How does a small protein grip a surface where oily and charged groups sit side by side? This site, on a GCN5-related N-acetyltransferase from Bacillota, mixes hydrophobic helical side chains with acids, arginines and exposed loop backbone. Covering nonpolar surface is generally favorable, but burying a polar group is costly unless it finds a partner.

Target sequence: MDTVFRVATAGDEAAIRRLFVEMLRTIFHTQEVEGYPAGYVGRFFTGGEDEILVAEQAGAVVGFLSLESHREGEPPFLYLDDFSVTAACRGQGIGFRLLDMAEEYAAALGLGEIHLHVERDNLGARRLYQRRGFGVLAEQGARLLLGKKL

Starting minibinder, 68 residues: MRFTRREVKSLFDFFQAFFVNNSILAYLLKYKAKEFLYGKSSSKDGTFSEEEVKDFFKSLLKIIEEFQ

Predicted structure:
């Protein structure tokens, strides 16, 4: 009820960076990670078809999902790149709501599918995507390429 | 021949499929790919020469060898 879901703006850059660093620290043994390269997040604020979606609770960004639009695809598709919800806010359905927005975004742009990679050993994320109707398009080493027709 | 960021990303995804079977390594290489594609020393016009792309993938192979 108190979570706002919206498209990110330039004012969100610092929060998005922090969430990405949090995700990387969860994955790597070292705490010495720099996160996104300078300028990377800014490319999503240029009015193109690539966007970042954010979840905000009590004025703080607690989750994000970055989107890449692929018109060169056959069919055209939306690719879900980086996807993170801060640890304290997990289990509240925020990930499901960000995926709802991504599906609405893809439909609004006329993109017929959504694709993503998920790590084979990330069982929680795999269960989430299965519940959301994603299927396996390809097994790709340590990752699965998943897709959903819209 | 020059490659766009999207083309390099597609090549990178195929590279991971054939050469990477460890999820931590896959994340590390994804991070390195973001540095190549979008970092401070990245191409001004969003395209890359064949030599730049070749050198990038050579660097990934070296990381894989050192990881193992």
């Amino acid at each position: 009820m108190d979570t706002v879901f919206r498209v990110a703006t330039a004012g969100d850059e610092a929060a998005i960076r922090r969430l990405f660093v949090e995700m990387l620290r969860t994955i790597f043994h070292t705490q010495e990670v720099e996160g996104y390269p300078a300028g990377y997040v800014g490319r999503f604020f240029t009015g193109g078809e690539d966007e970042i979606l954010v979840a905000e609770q009590a004025g703080a960004v607690v989750g994000f999902l970055s989107l890449e639009s692929h018109r060169e695809g056959e069919p055209p598709f939306l690719y879900l790149d980086d996807f993170s919800v801060t640890a304290a806010c997990r289990g509240q359905g925020i990930g499901f709501r960000l995926l709802d927005m991504a599906e609405e975004y893809a439909a609004a742009l006329g993109l017929g599918e959504i694709h993503l990679h998920v790590e084979r050993d990330n069982l929680g994320a795999r269960r989430l995507y299965q519940r959301r109707g994603f299927g396996v398009l390809a097994e790709q080493g340590a990752r699965l390429l998943l897709g959903k027709k819209l | 021949m020059r490659f766009t960021r999207r083309e390099v990303k597609s090549l990178f995804d195929f590279f991971q499929a054939f050469f990477v079977n460890n999820s931590i390594l896959a994340y590390l290489l994804k991070y390195k790919a973001k540095e190549f594609l979008y970092g401070k020393s990245s191409s001004k016009d969003g395209t890359f020469s064949e030599e730049e792309v070749k050198d990038f993938f050579k660097s990934l192979l070296k990381i894989i060898e050192e990881f193992q």

All structures and binding effects here are inferred by computation, not measured. Each mutant is made from, and compared with, the best design so far, and every replacement is in the binder.

Problem: Binder Gln16, in helix 1, grazes target Gln140 and Arg143, while binder Ile24, in helix 2, rests against target Phe28. Tighter or looser binding after Q16V+I24E?

Solution: Tighter, by prediction, and both replacements are kept. Val16 settles against target Arg143, while Glu24 only brushes target Ile27 and Phe28. Binder Ala26 and Tyr27 gain contact with target Arg143 and Met23, respectively, although binder Arg5 nears the like-charged target Arg43. Valine may suit the arginine's hydrocarbon stem, but neither replacement is tested alone.

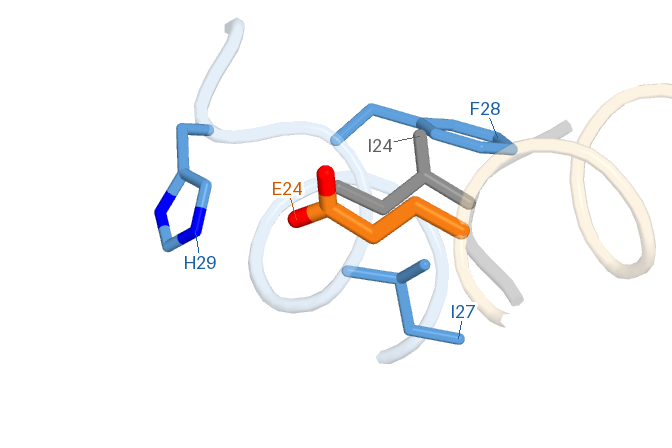
I24E beside target Ile27, Phe28 and His29, with the old side chain gray, the new one orange and target residues blue. Only one of the repeated predictions is pictured each time, with dashes for its possible hydrogen bonds; the text counts only contacts that most of the models share.

Problem: Binder Asp13, in helix 1, contacts target His117 and forms a salt bridge with target Arg143, which binder Ala26 touches from helix 2. Is D13E+A26R predicted to bind more strongly?

Solution: No, it appears to bind far more weakly. No reliable bound arrangement emerges, so new contacts cannot be described. A bulky cation beside target Arg143 could crowd and repel it, and the longer acid could misplace the salt bridge.

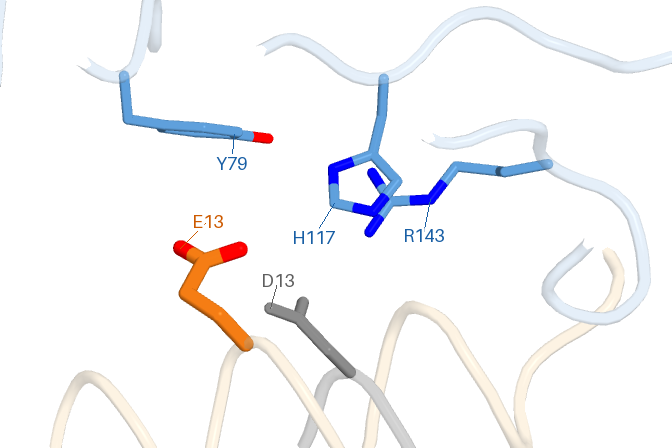
D13E with target Tyr79, His117 and Arg143.

Problem: Binder Asn21, in the loop between helices 1 and 2, skims target Gly141 and Ala142. Any binding benefit from N21Y?

Solution: None. It is a predicted liability. Tyr21 lies against target Gly141, and binder Arg5 moves away from target Arg43. Neither change looks harmful, so the contacts do not explain the loss.

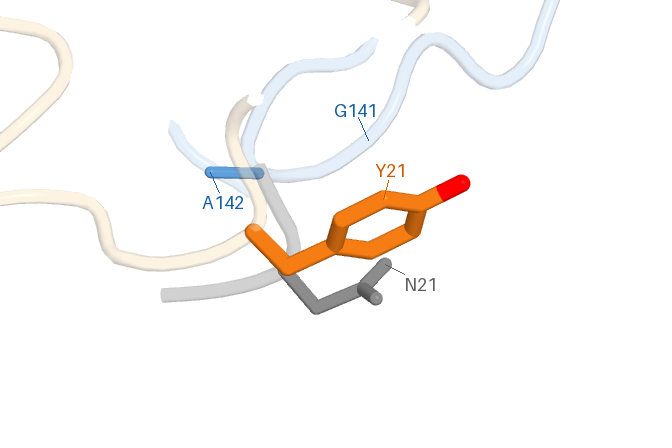
N21Y near target Gly141 and Ala142.

Problem: Binder Tyr27, in helix 2, nestles among target Met23, Leu24, Ile27, Phe28 and Glu119. In the computational model, does Y27F tighten or loosen the complex?

Solution: Neither; modelled binding is about the same, and tyrosine stays. Phe27 retains target Leu24, Ile27 and Phe28 while giving up the others. This suggests that the large ring matters more here than its hydroxyl.

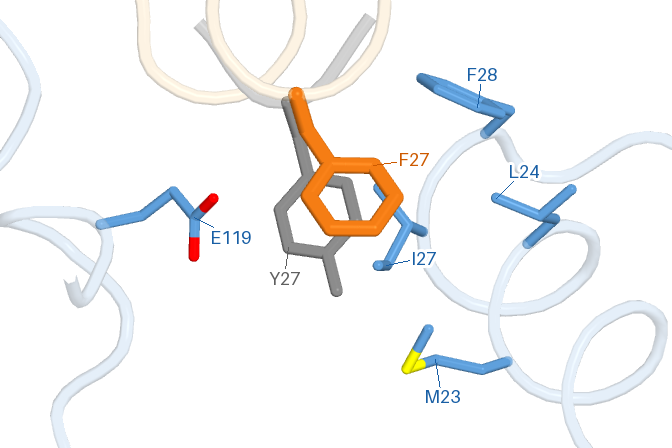
Y27F among target Met23, Leu24, Ile27, Phe28 and Glu119.

Problem: Binder Glu35, in helix 2, scarcely reaches target Pro37. How should E35F rank against the best design so far?

Solution: Above it in predicted binding, so it is carried forward. Phe35 covers target Glu34 and Pro37, and binder Lys34 also meets that proline, though binder Tyr27 loses target Met23. Aromatic faces fit well against proline rings, which probably helps, as may removing an acid near target Glu34.

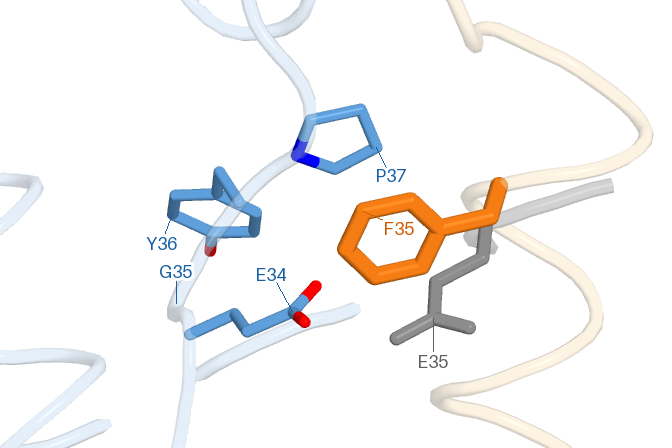
E35F along the target loop from Glu34 to Pro37.

Problem: Binder Arg6, in helix 1, forms a salt bridge with target Asp50, hydrogen-bonds to the target Ser69 backbone and leans on target His70. Binder Leu28, in helix 2, touches target Phe28. Tighter or looser binding after R6K+L28Y?

Solution: Tighter in the model, and both are kept. Lys6 preserves the serine and histidine contacts but switches its salt bridge to target Glu72, while Tyr28 sits against target Phe28. The new charge pairing, the meeting of aromatic rings, or both could be responsible.

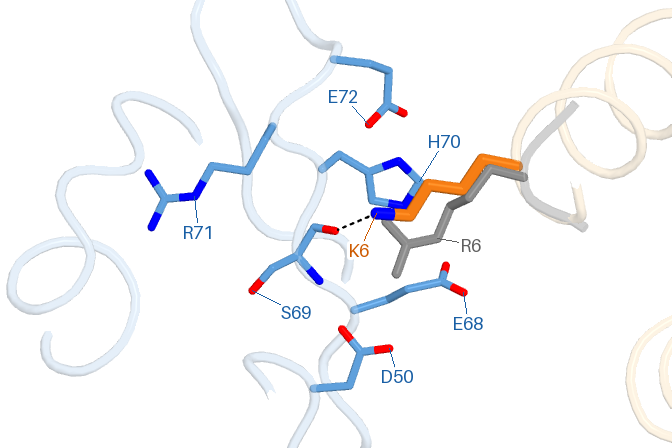
R6K with target Asp50, Ser69, His70 and Glu72.

Problem: Binder Tyr27 now contacts target Met23, Leu24, Ile27 and Glu119 and hydrogen-bonds to target Asp82. Binder Phe35 covers target Glu34 and Pro37. Is Y27H+F35Q predicted to bind more strongly?

Solution: No, it appears to bind far more weakly. His27 touches target Ile27 and hydrogen-bonds to target Glu119. Gln35 keeps target Pro37 and bonds to the target Gly35 backbone, while binder Lys34 shifts its packing from target Pro37 to Tyr40. The new hydrogen bonds apparently cannot repay reduced nonpolar contact at both positions.

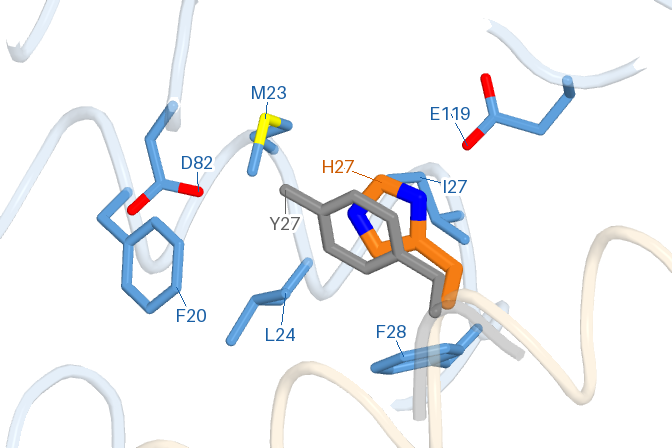
Y27H among target Met23, Leu24, Ile27, Asp82 and Glu119.

Problem: Binder Ala33, in helix 2, has no lasting target contact, whereas binder Tyr27 spans the target's hydrophobic patch and neighboring acids. Any binding benefit from Y27H+A33L?

Solution: None; the pair is a predicted liability. Leu33 likewise finds no steady partner. His27 meets target Ile27, Phe28 and Glu119 but loses target Met23, Leu24 and Asp82, while binder Tyr38 gains target Pro37. Histidine seems the likelier cause, though this pair cannot establish that.

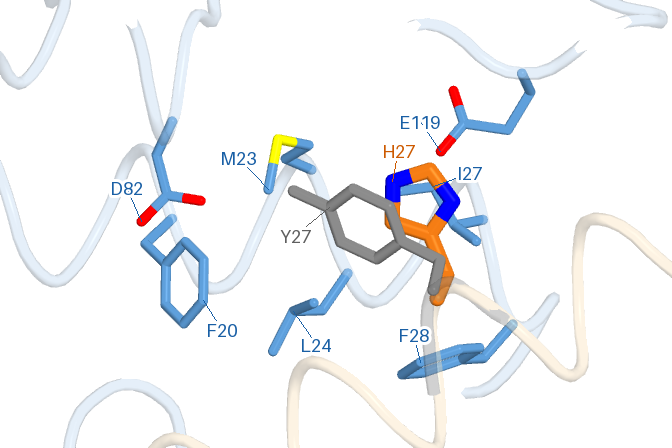
Y27H with target Leu24, Ile27, Phe28 and Glu119.

Problem: Binder Asn22, in the loop, lightly touches target Ala142, and binder Tyr27 reaches target Met23, Leu24 and Asp82, among others. In the model, does N22D+Y27H tighten or loosen the complex?

Solution: It loosens the modelled complex greatly. Asp22 still only grazes target Ala142, and His27 again bonds to target Glu119 instead of Asp82. Binder Val16 loses target Arg143, and binder Arg5 leaves target Arg43. The added charge may disturb the loop, compounding the histidine's poorer fit.

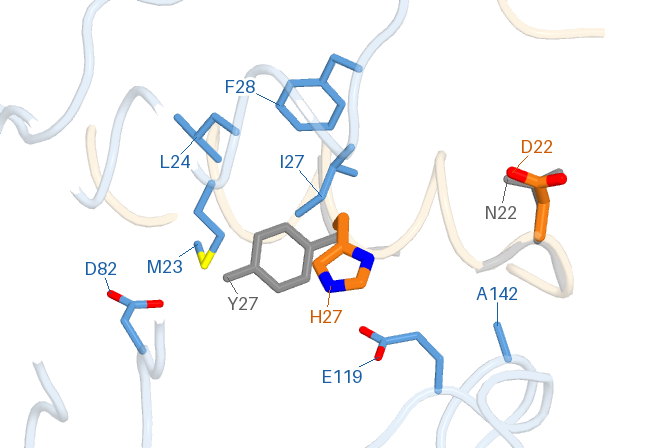
Y27H and N22D with target Ile27, Asp82, Glu119 and Ala142.

Problem: Binder Asn21 now skims only target Ala142, while binder Tyr27 lies against the target's hydrophobic helix. How should N21Y+Y27H rank against the best design so far?

Solution: Below it in predicted binding. Tyr21 meets target Gly141, and His27 contacts target Ile27, Phe28 and Glu119 without reaching Met23 or Leu24. N21Y is already unfavorable alone in an earlier background, so both replacements may contribute.

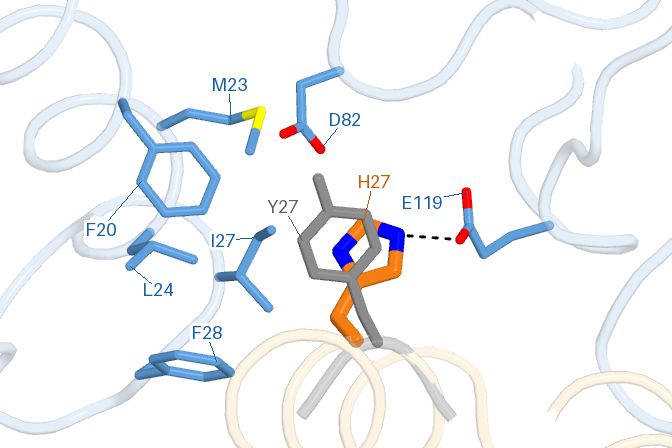
Y27H beside target Met23, Leu24, Phe28 and Glu119.

Problem: Binder Asn21 has only glancing contact with target Ala142, and binder Phe35 rests on target Glu34 and Pro37. Tighter or looser binding after N21Y+F35Q?

Solution: Looser, by prediction. Tyr21 again touches target Gly141. Gln35 keeps target Pro37 but trades target Glu34 for a backbone hydrogen bond to Gly35, and binder Lys34 loses the proline. Thinner coverage of this loop may hurt, although N21Y could account for the decline.

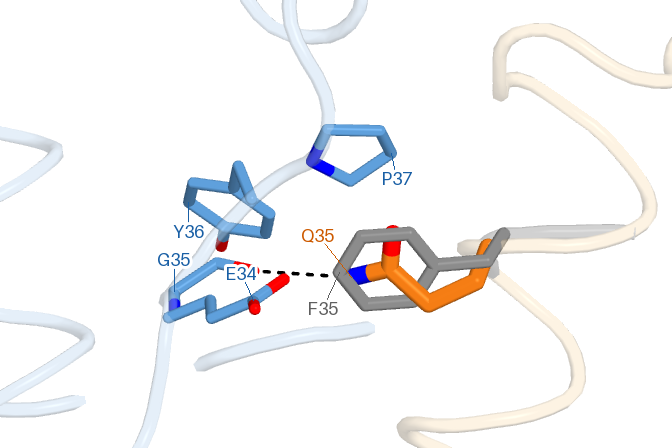
F35Q with target Glu34, Gly35, Tyr36 and Pro37.

Problem: Binder Tyr27 touches target Met23, Leu24, Ile27 and Glu119 and bonds to target Asp82. Is Y27H alone predicted to bind more strongly?

Solution: No, it appears to bind more weakly. His27 contacts target Ile27 and Phe28 and hydrogen-bonds to target Glu119. This mutant isolates the histidine's cost. Since phenylalanine is tolerated earlier without a hydroxyl, the likely trouble is a smaller, more polar ring that no longer reaches target Leu24.

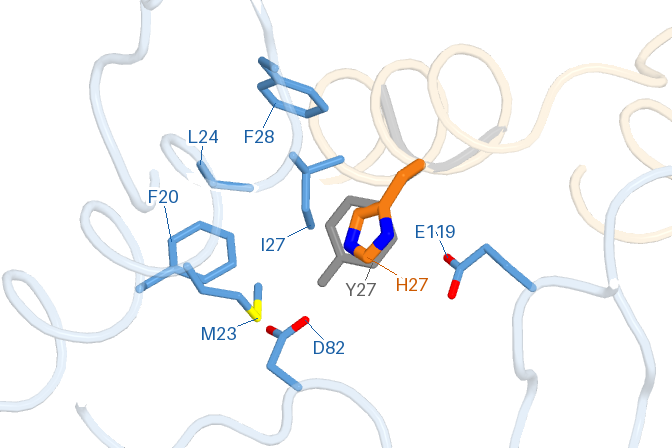
Y27H amid target Phe20, Leu24, Ile27, Phe28 and Glu119.

Problem: Binder Ala26 abuts target Arg143, and binder Phe35 lies over target Glu34 and Pro37. Any binding benefit from A26V+F35Q?

Solution: None; predicted binding suffers. Val26 still touches target Arg143, and Gln35 engages target Gly35 and Pro37. However, binder Val16 loses that arginine, binder Val20 loses its backbone hydrogen bond to target Ala142, and binder Glu24 loses its packing against target Phe28. The branched valine may wedge the surfaces apart, but its effect is not separated from glutamine's.

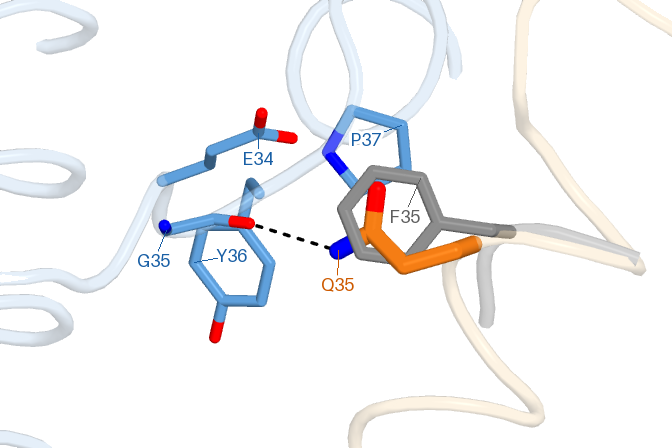
F35Q beside target Glu34, Gly35 and Pro37.

Problem: Binder Ile64, in helix 3, makes no persistent target contact, while binder Ala26 meets target Arg143. In the model, does A26V+I64V tighten or loosen the complex?

Solution: It loosens the modelled complex. Val64 has no steady partner on the target, and Val26 keeps target Arg143. Binder Val16 again loses that arginine, and binder Tyr27 loses target Leu24 and Asp82. The recurring disturbance suggests crowding at binder position 26, though I64V could affect the binder's own fold.

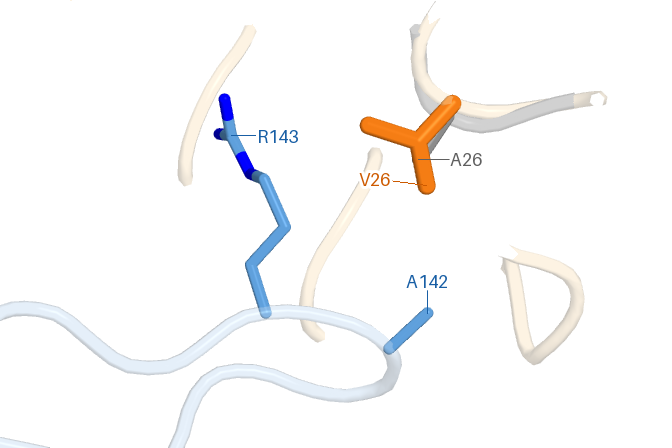
A26V next to target Ala142 and Arg143.

Problem: Binder Lys6 engages target Ser69, His70 and Glu72, and binder Phe35 covers target Glu34 and Pro37. How should K6L+F35D rank against the best design so far?

Solution: Far below it in predicted binding. Leu6 touches target Glu72 but offers neither salt bridge nor hydrogen bond, and Asp35 retains only target Pro37. Binder Asp13 and Lys34 lose target His117 and Pro37, respectively. Both replacements look mismatched: one removes a cation beside an acid, and the other puts an acid near target Glu34.

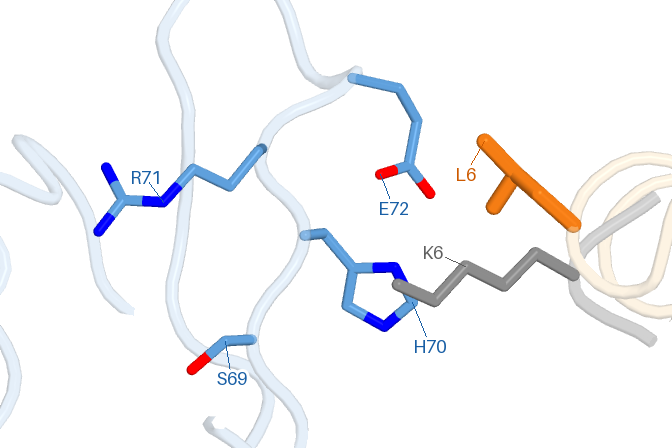
K6L with target Ser69, His70, Arg71 and Glu72.

Problem: Binder Asn21 brushes target Ala142. Binder Ser23, at the start of helix 2, touches target Glu119 and hydrogen-bonds to target Asp121 and the Ala142 backbone. Tighter or looser binding after N21G+S23T?

Solution: Much looser, by prediction. Gly21 remains marginal to the interface. Thr23 presses against the serine's partners and keeps the bond to target Asp121, but loses the backbone bond, while binder Tyr27 loses its bond to target Asp82. The extra methyl may crowd this junction, and glycine may make the loop too flexible.

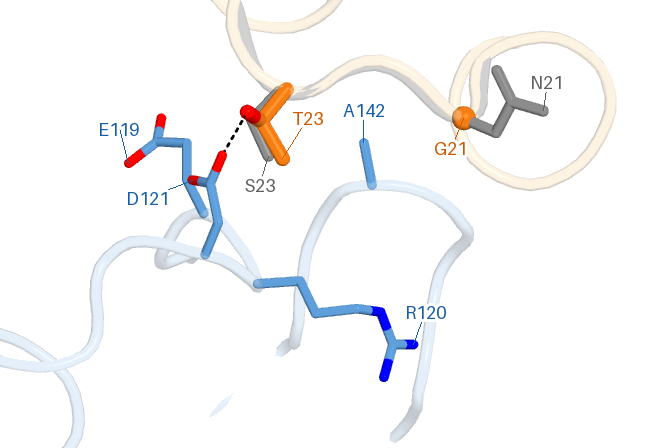
S23T and N21G with target Glu119, Arg120, Asp121 and Ala142.

Problem: Binder Val20, in the loop, bonds backbone to backbone with target Ala142, and binder Tyr27 lies between the target's hydrophobic helix and Asp82. Is V20R+Y27R predicted to bind more strongly?

Solution: No, it appears to bind far more weakly. The model cannot place this mutant with confidence, so any explanation is tentative. Despite the nearby acids, arginine probably substitutes poorly for a ring against nonpolar side chains, and V20R may also disturb the loop.

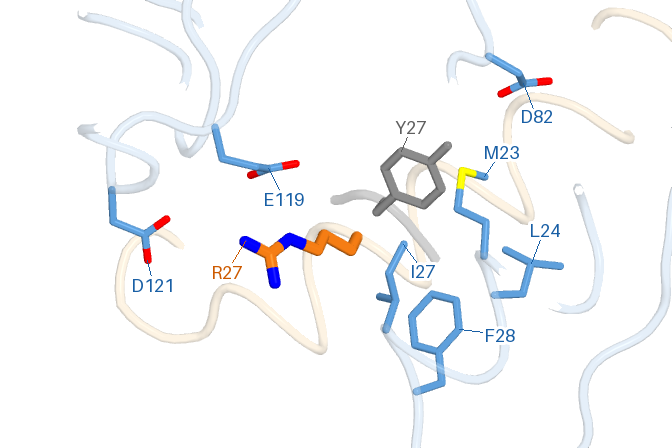
Y27R among target Leu24, Ile27, Phe28, Asp82 and Glu119.

The best design overall carries R6K+Q16V+I24E+L28Y+E35F. It is predicted to bind far better than the start, with a confidently modelled interface.

Final sequence: MRFTRKEVKSLFDFFVAFFVNNSELAYYLKYKAKFFLYGKSSSKDGTFSEEEVKDFFKSLLKIIEEFQ

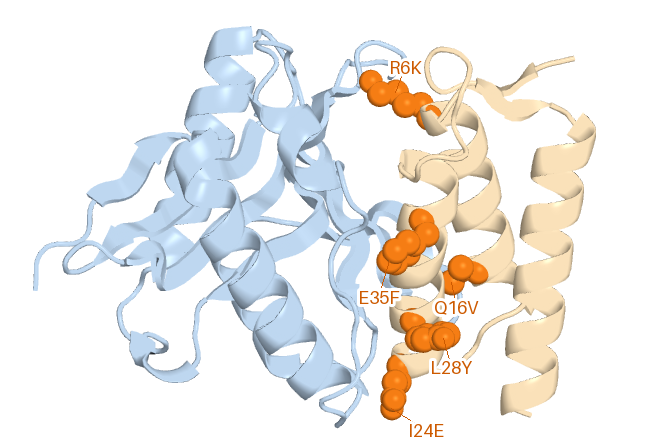
The whole final complex, with the target pale blue, the binder pale orange and side chains that differ from the start as orange spheres.

What does this target want from a binder? The predictions favor aromatic side chains along helix 2: tyrosine or phenylalanine at binder position 27 against target Leu24 and Ile27, and phenylalanine at 35 over target Pro37. Binder Tyr31 and Tyr38 extend this face, while binder Lys30 and Lys34 pair with target Asp81 and Asp82, although these positions are never varied.

Around that face, the favored binder has a cation at 6 for the target's acids, Asp13 and Val16 against target Arg143, Tyr28 against target Phe28, and a loop whose Val20 backbone meets target Ala142. Small side chains appear to suit binder positions 23 and 26. All these preferences rest on paired replacements and are less certain.

The predictions disfavor histidine at binder position 27 and tyrosine at 21. Combined replacements also caution against glutamine or aspartate at 35, extra bulk at 26, and added charge or flexibility in the loop. Where a large ring already covers nonpolar target surface, they favor keeping it over exchanging it for a new hydrogen bond.